# Reshaping a minibinder against a minor fimbrial subunit

A phenylalanine, the only aromatic residue at the site, sat in a surface loop among leucines, prolines, serines and lysines. It belonged to the target, a minor fimbrial subunit from Moellerella wisconsensis.

Target sequence: MVKKSLYYLIGILFFYSSISLAENLNISGSLVNSPCKLLPSDSEVMIKFENLILRELYENTAGWEKKEFIIALSECDLSVGSSFKIKFTGDDSPNLKGYLALDQEQFKNKLAIGIETDSGLFLPLNEKPSLIQIKNNGRNEIKFRAYLKPTAEAIANKNIPIGNFTAKVVFTLAYD

The starting minibinder, 63 residues long: MAEDVVYFSDEENYYIILKEISKQLSKGNASEEDLAMYKRQLEQLQEFMPDNEEIERLLKIFQ

Structure prediction before any mutation:
């Protein structure tokens, strides 16, 4: 009797580096006591931070990467008024007052999200509202910017982790 | 006819907010919460318009 040895062919493993693009910021909200309408299709906005480069974060400590987003209001009547208060609420960053914490624990005390007007006026989370203005009868598009903000500790230690992150924030627009 | 959306320039945003704060403070009936909001926003505006005399004048209200 002849014995034959059998051996396996090793399959080709394709390494798909799932480069998970910088994860989304979900911005949702409501409008209260207003001469405008917030359509359901405009009540939720998604932002994707795609180009997370750690060197840029450490070098741009006032905030990087600034992403524009729009909250659209419909059927506004300026004869009633043009001044609104906006408040953003969400999980507070423990080390950056007024900044939004990321959902993932590994970013705690390392990285947060700031929100500002498109003219650069900071909009602190979970604090008194901020004034904003509209200009148009009918449709208005209010522009904001969201950005990544490293903590002072993370800058000093250069220890922002690589990985996916998410965050959620809620807005409330109110007219007096 | 539908109108195009018109945006504020940066400078227009600063002055419109400043004008509204000035108007509200002149009424003399702002809540403590609103006063804190006005002070914070005036300080923010001062960073972008450091030599603005109206901002300086309004900030003296909070001294």
């Amino acid at each position: 009797m002849v014995k034959k040895s059998l051996y396996y062919l090793i399959g080709i493993l394709f390494f798909y580096s799932s480069i998970s693009l910088a994860e989304n910021l979900n911005i949702s909200g409501s409008l209260v006591n207003s001469p405008c309408k917030l359509l359901p299709s405009d009540s939720e906005v998604m932002i994707k931070f795609e180009n997370l480069i750690l060197r840029e974060l450490y070098e741009n400590t006032a905030g990087w990467e600034k992403k524009e987003f729009i909250i659209a209001l419909s059927e506004c009547d300026l004869s009633v008024g043009s001044s609104f208060k906006i408040k953003f609420t969400g999980d507070d960053s423990p080390n950056l007052k007024g900044y939004l914490a990321l959902d993932q624990e590994q970013f705690k005390n390392k990285l947060a999200i700031g929100i500002e007007t498109d003219s650069g006026l900071f909009l602190p989370l979970n604090e008194k509202p901020s004034l904003i203005q509209i200009k148009n009868n009918g449709r208005n598009e209010i522009k904001f910017r969201a950005y990544l903000k490293p903590t002072a500790e993370a800058i000093a230690n250069k220890n922002i982790p690589i990985g996916n992150f998410t965050a959620k924030v809620v807005f409330t627009l109110a007219y007096d | 006819m539908a109108e195009d959306v018109v945006y504020f320039s940066d400078e227009e945003n600063y002055y419109i907010i400043l004008k509204e704060i000035s108007k509200q403070l002149s009424k003399g009936n702002a809540s403590e919460e609103d006063l804190a909001m006005y002070k914070r926003q005036l300080e923010q505006l001062q960073e972008f318009m450091p030599d603005n005399e109206e901002i300086e004048r309004l900030l003296k209200i909070f001294q």

Every structure and outcome described here was computed, and none was measured. Each mutant was built from the best design so far, called the reference, and compared with it. The first reference was the starting design, which could not be placed on the target with confidence.

## The faces of helices 1 and 2

With S9K, the predicted association of the binder with the target seemed to deteriorate. The swap put a long, positive lysine in place of a small serine in helix 1. Neither version had a reliable pose, so no contact could explain the loss.

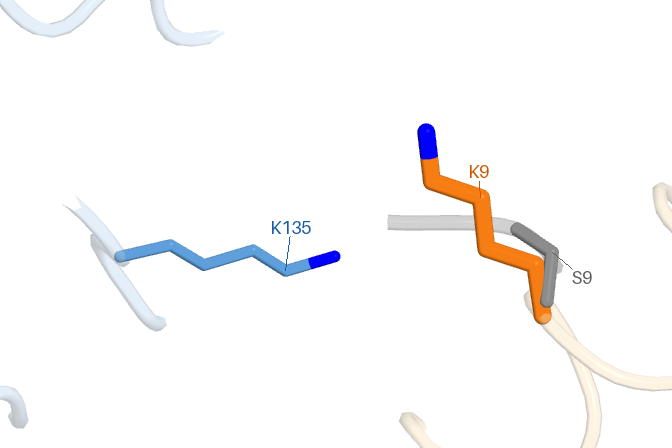
S9K near target Lys135, with the old side chain in gray, the new one in orange and the target's residues in blue. Each close-up shows one of several predicted models, with close polar atoms joined by dashes; only those that persist from model to model count as bonds in the text.

The I16N mutant was predicted to perform on par with the reference. Replacing a hydrophobic isoleucine in helix 1 with a polar asparagine gave only a glancing contact with target Gln133, and the swap was not kept.

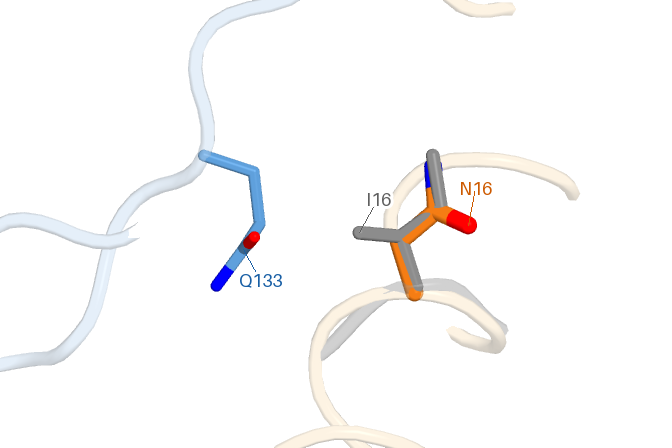
I16N beside target Gln133.

In this model, Y14L with R40M appeared to leave the binder worse at binding the target. Helix 1 lost an aromatic ring and helix 2 a positive charge, both to hydrophobic side chains. The placement was uncertain before and after, and neither swap could be blamed alone.

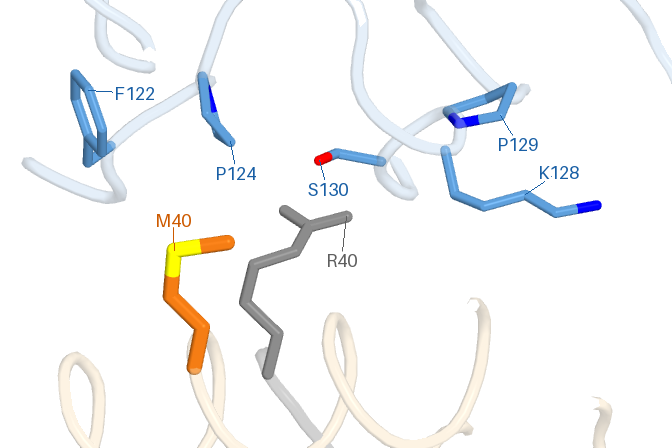
R40M with target Phe122, Pro124, Lys128, Pro129 and Ser130.

The bottom line on I17L with F48K was greatly improved predicted binding. The binder now had a defined pose, with its Leu17 in helix 1 resting on target Leu131 and its Lys48 in helix 2 lying against target Leu121. Leucine suits a helix better than isoleucine does, and lysine can lay its carbon chain on a hydrophobic neighbor while keeping its charge in water. Either effect may have helped, and both swaps were carried into the new reference.

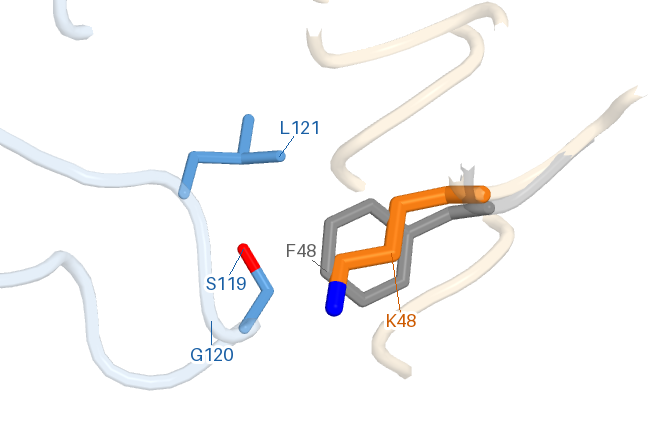
F48K with target Ser119, Gly120 and Leu121.

## Helix 1 and the target from Leu131 to Lys135

The binder with E20L was predicted to underperform the reference. Its Glu20 had lain against target Ser83, Leu131 and Gln133, close to the like charge of target Asp176. Leucine removed that repulsion and kept the first two contacts, but target Gln133 lost touch with binder positions 16 and 20, and binder Val5 and Tyr7 let go of target Glu141. This largely polar surface may have suited glutamate despite the nearby charge.

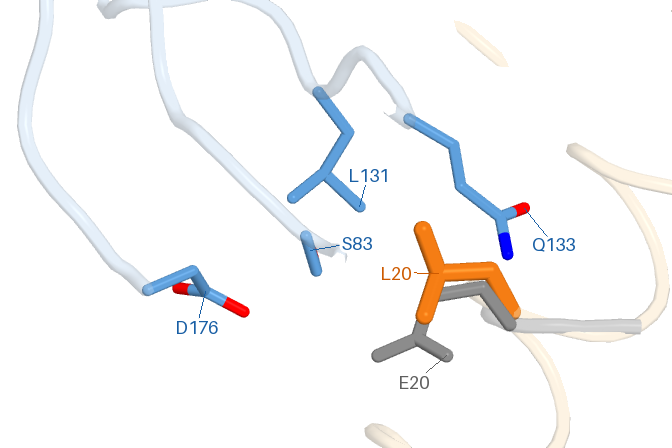
E20L among target Ser83, Leu131, Gln133 and Asp176.

The mutant carrying F8S and L17I was a worse binder than the reference in the prediction. Binder Phe8 had leaned on target Lys135, whereas serine found no lasting partner. At binder position 17, isoleucine gave up the packing on target Leu131 and only grazed target Leu121. Binder Leu45 gained a contact with that same Leu121, but binder Val5 and Tyr7 lost theirs with the target. Reduced packing was a plausible cause, though the two swaps were not separated.

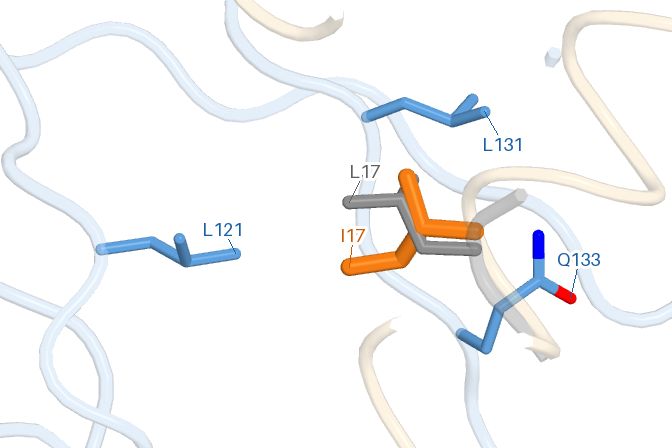
L17I with target Leu121, Leu131 and Gln133.

With Y7D and N13D, the modelled association seemed to improve. Binder Asn13 had formed a hydrogen bond to target Lys135, and aspartate, similar in size but negative, made it a salt bridge. In the loop before helix 1, Tyr7 had hydrogen-bonded to target Glu141 and rested on target Lys143, while Asp7 held no stable contact. Binder Val5 and Phe8 also lost their packing. The new charge pair may have outweighed these losses, although its share was not isolated. Both swaps entered the reference.

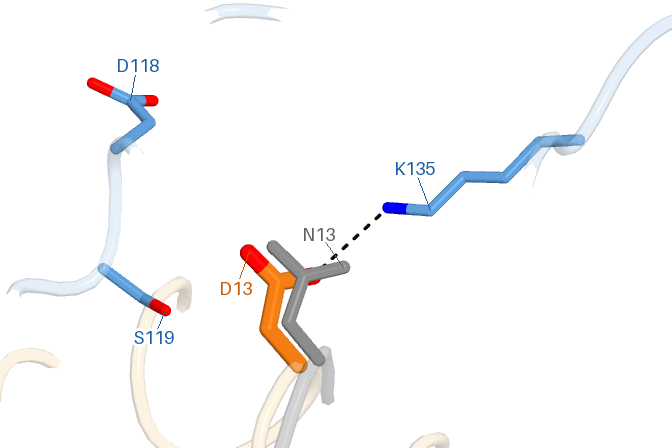
N13D with target Asp118, Ser119 and Lys135.

## Helix 2 and the target's Phe122 loop

Against the target, the R40F mutant was predicted to perform better than the reference. Binder Arg40 had touched target Pro124 and made hydrogen bonds to target Ser130 and the backbone of Lys128 and Pro129. Phenylalanine traded those bonds for packing against target Phe122, Pro124 and Lys128. An aromatic ring, a proline and the carbon chain of a lysine make a largely nonpolar surface, which probably suited a ring better than a charge.

Nearby, binder Gln44 settled against target Leu121 and Phe122, and binder Leu45 against target Leu121, while binder Glu33 and Ala36 eased off target Lys128. This mutant became the reference.

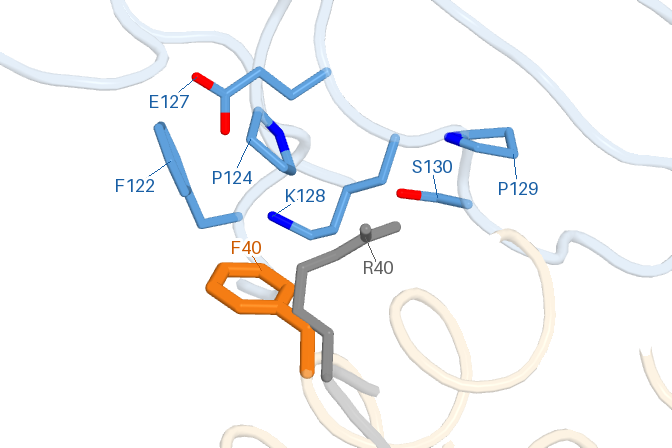
R40F with target Phe122, Pro124 and the stretch from Glu127 to Ser130.

## Around target Asp118 and Gln133, and the binder's loops

In this model, V6Q with I16F appeared to leave binding no better or worse. Binder Val6 had no lasting contact from its loop, whereas glutamine reached the backbone of target Asp118 with a hydrogen bond. Binder Phe16 kept the isoleucine's contact with target Gln133 and added target Ser83, but binder Glu20 lost its packing on Gln133. The reference stayed as it was.

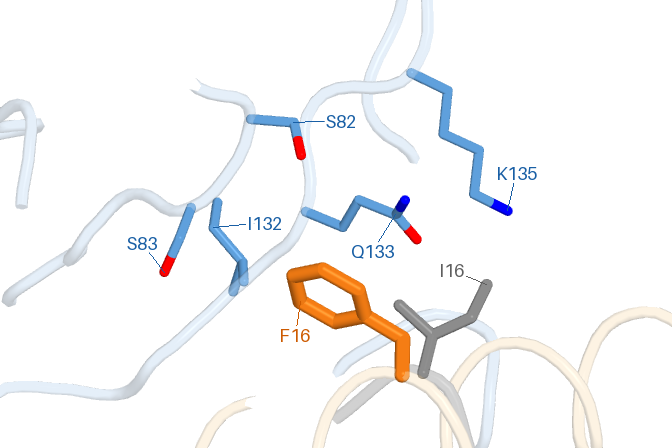
I16F with target Ser82, Ser83, Ile132, Gln133 and Lys135.

The verdict on V6Q alone was that predicted binding was unaffected. Where valine had no steady partner, glutamine this time merely brushed target Asp118. The hydrogen bond seen in the double mutant was therefore probably fragile, as exposed bonds from flexible loops often are.

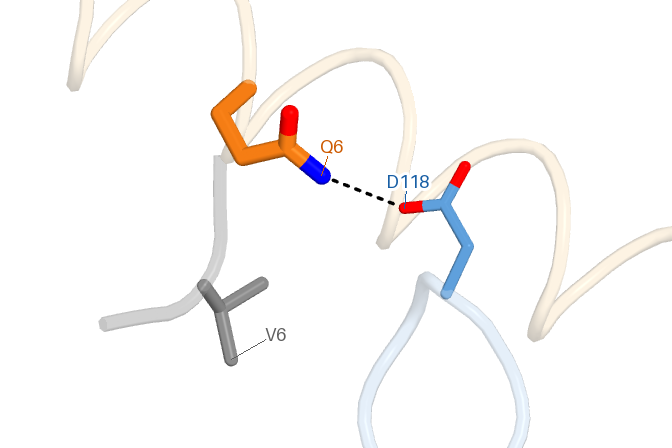
V6Q near target Asp118, with the old binder laid onto the new pose.

The binder with S9K, now made on the current reference, matched it in predicted binding. Binder Ser9 had no stable contact, and lysine formed a salt bridge with target Asp118. An exposed charge pair may gain little over the hydration it replaces. The same swap had hurt the starting design, a reminder that an outcome depends on the surrounding sequence.

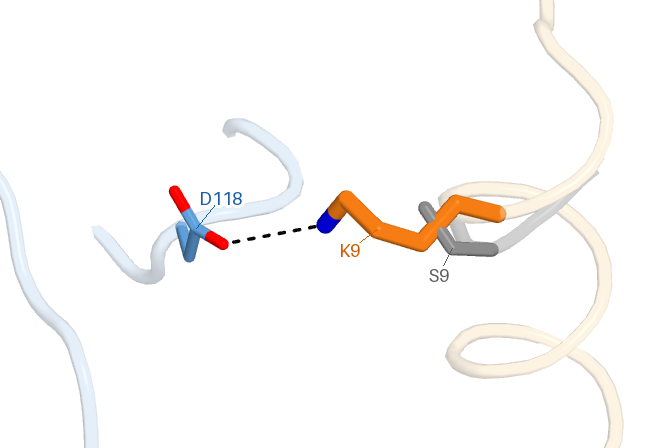
S9K beside target Asp118.

The single I16F mutant was computed to be as good a binder as the reference. The ring again reached target Ser83 as well as Gln133, the isoleucine's only partner. Binder Glu20 gained a hydrogen bond to target Ser83 and lost its packing on target Gln133. The larger side chain seemed to rearrange contacts without a net gain, and it was not adopted.

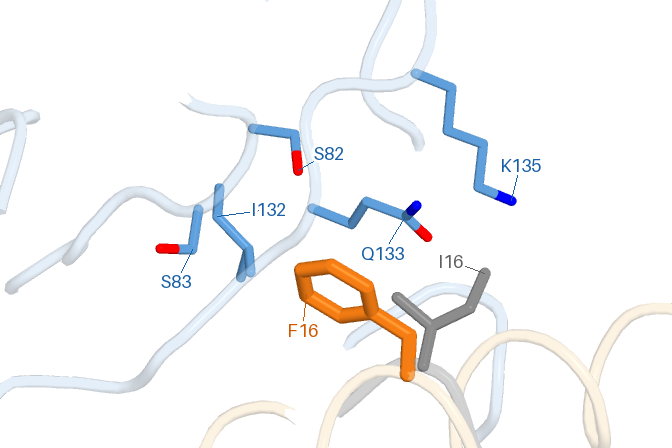
I16F alone, with target Ser83, Gln133 and their neighbors.

With N29G, the predicted association seemed to hold. Glycine can ease a tight turn, but this position in the loop between helices 1 and 2 made no lasting target contact with either residue. The reference kept Asn29.

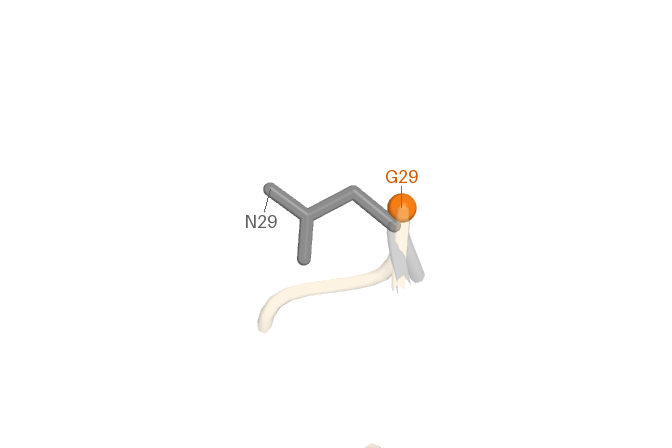
N29G, with no target residue close enough to be drawn.

The mutant combining S9K and D51G performed on par with the reference in the model. Neither binder position, one in helix 1 and the other in a loop, engaged the target steadily before or after. The earlier salt bridge from Lys9 to target Asp118 did not recur, which suggested that it was marginal. Neither swap was kept.

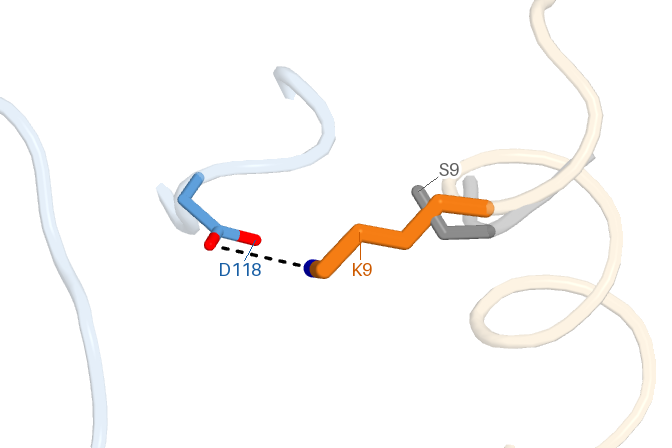
S9K from the double mutant, with target Asp118.

## Across the target from Ser119 to Leu131

In this model, A36Q with Q41Y appeared to leave the binder far worse at binding the target. Binder position 36 only skimmed target Lys128 with either side chain. Binder Gln41, however, had lain against target Ser130 and Leu131 and hydrogen-bonded to the Leu131 backbone. Tyrosine instead met target Leu123, Pro129 and Ser130 and bonded to the backbone of target Lys128.

Binder Glu20 also came away from target Ser83, and binder Met37 from target Lys85. A glutamine amide is well suited to pairing with a strand's backbone, and the bulky ring may have upset that fit, though A36Q could have contributed.

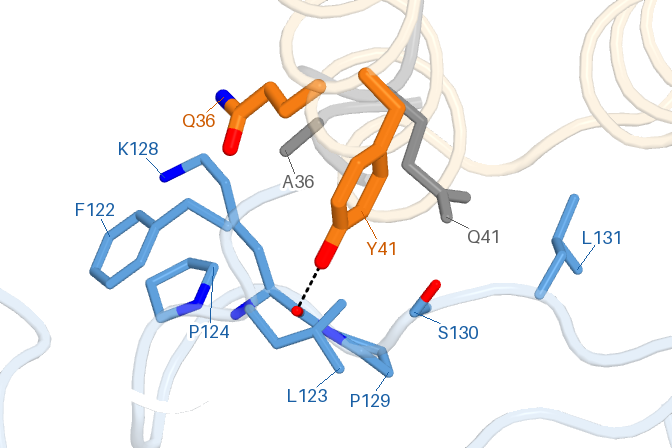
Q41Y and A36Q with target Phe122 to Pro124 and Lys128 to Leu131.

The bottom line on D10N with Q44Y was much poorer predicted binding. Binder Asp10 had rested on target Ser119, while binder Gln44 had covered target Leu121 and Phe122 and made a hydrogen bond to the Phe122 backbone. After the swaps, the binder could no longer be placed reliably. A rigid tyrosine may not have fitted where glutamine did, but this mutant alone could not distinguish that from the loss of charge at position 10.

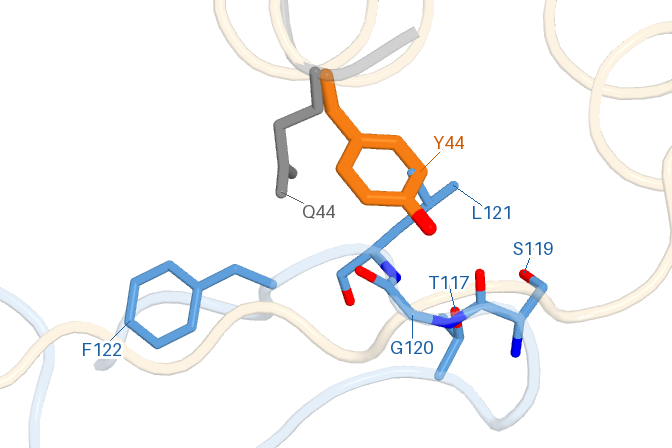
Q44Y, with the mutant laid onto the earlier design's pose, near target Thr117 and Ser119 to Phe122.

The binder with Y14H and L45W was predicted to fall far short of the reference. Its Tyr14 had packed against target Ser119 and Leu121 and hydrogen-bonded to the Ser119 backbone, and the shorter histidine kept none of this. Binder Leu45 had sat on target Leu121, which tryptophan hardly reached.

Contacts shifted elsewhere too. Binder Leu17, Ile21 and Gln41 picked up target Ile132, Leu131 and Leu121, respectively, while binder Lys48 left target Leu121 and binder Glu20 left target Gln133. The new contacts apparently could not replace the original fit around Leu121, which either swap may have disturbed.

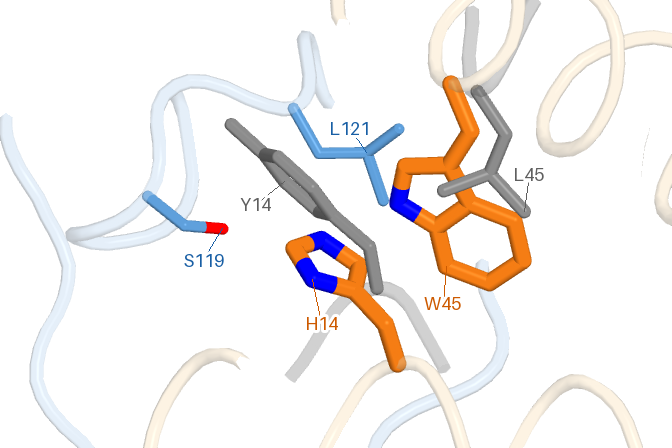
Y14H and L45W with target Ser119 and Leu121.

## The two ends of helix 1

The mutant with D10N alone was predicted to bind as well as the reference, and it was not adopted. Asparagine rested on target Ser119 just as aspartate had, so the charge seemed dispensable. That pointed to Q44Y as the likely source of the large loss when the two were combined.

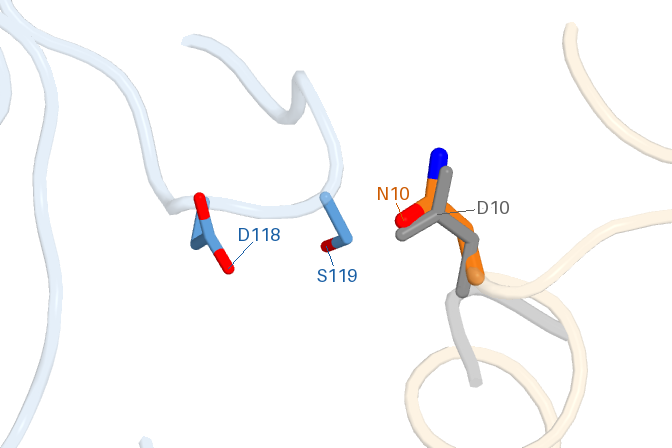
D10N with target Asp118 and Ser119.

With Q24E, the computed association seemed to hold. Binder Gln24 had only a faint contact with target Asp176, and glutamate had no steady one, perhaps because the like charges kept apart. Binder Glu20 again lost its packing on target Gln133 at no evident cost, and the reference was unchanged.

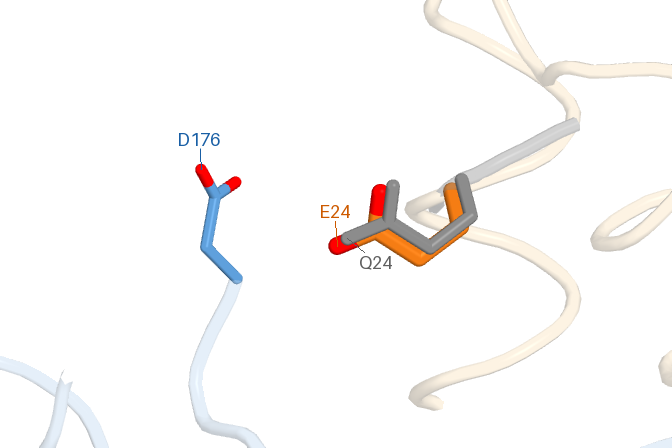
Q24E near target Asp176.

## The interface as a whole

The best design overall carried Y7D, N13D, I17L, R40F and F48K. It was predicted to bind far better than the starting design, and its interface was modelled with confidence.

Final sequence: MAEDVVDFSDEEDYYILLKEISKQLSKGNASEEDLAMYKFQLEQLQEKMPDNEEIERLLKIFQ

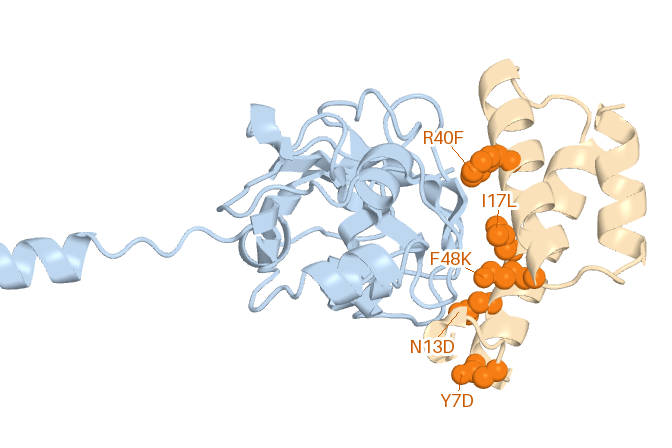
The whole final complex, with the target in pale blue, the binder in pale orange and the side chains that differ from the start as orange spheres.

The predictions favored a binder that covered the target's two leucines at this site with well-fitted side chains. Binder Leu17, Met37 and Tyr38 gathered on target Leu131, while binder Tyr14, Leu45 and Lys48 surrounded target Leu121. The clearest single gain came from phenylalanine at binder position 40, where an aromatic ring met target Phe122, Pro124 and Lys128.

Among polar residues, the predictions favored keeping glutamine at binder positions 41 and 44, each bonded to the target's backbone. Acidic side chains faced the surrounding lysines, with binder Asp13, Glu33 and Asp34 pairing with target Lys135, Lys87 and Lys85, respectively. Binder positions 33, 34, 37 and 38 were never varied, so their roles rested on modelled contacts alone.

The predictions argued against leucine in place of binder Glu20, and against the paired swaps that put large aromatic residues at position 41, 44 or 45, the last together with a shorter residue at 14. Extra peripheral contacts from binder positions 6, 9 and 16 brought no predicted gain. In these models, the target was best served by close packing on its nonpolar patches, slender amides along its backbone and negative charges opposite its lysines.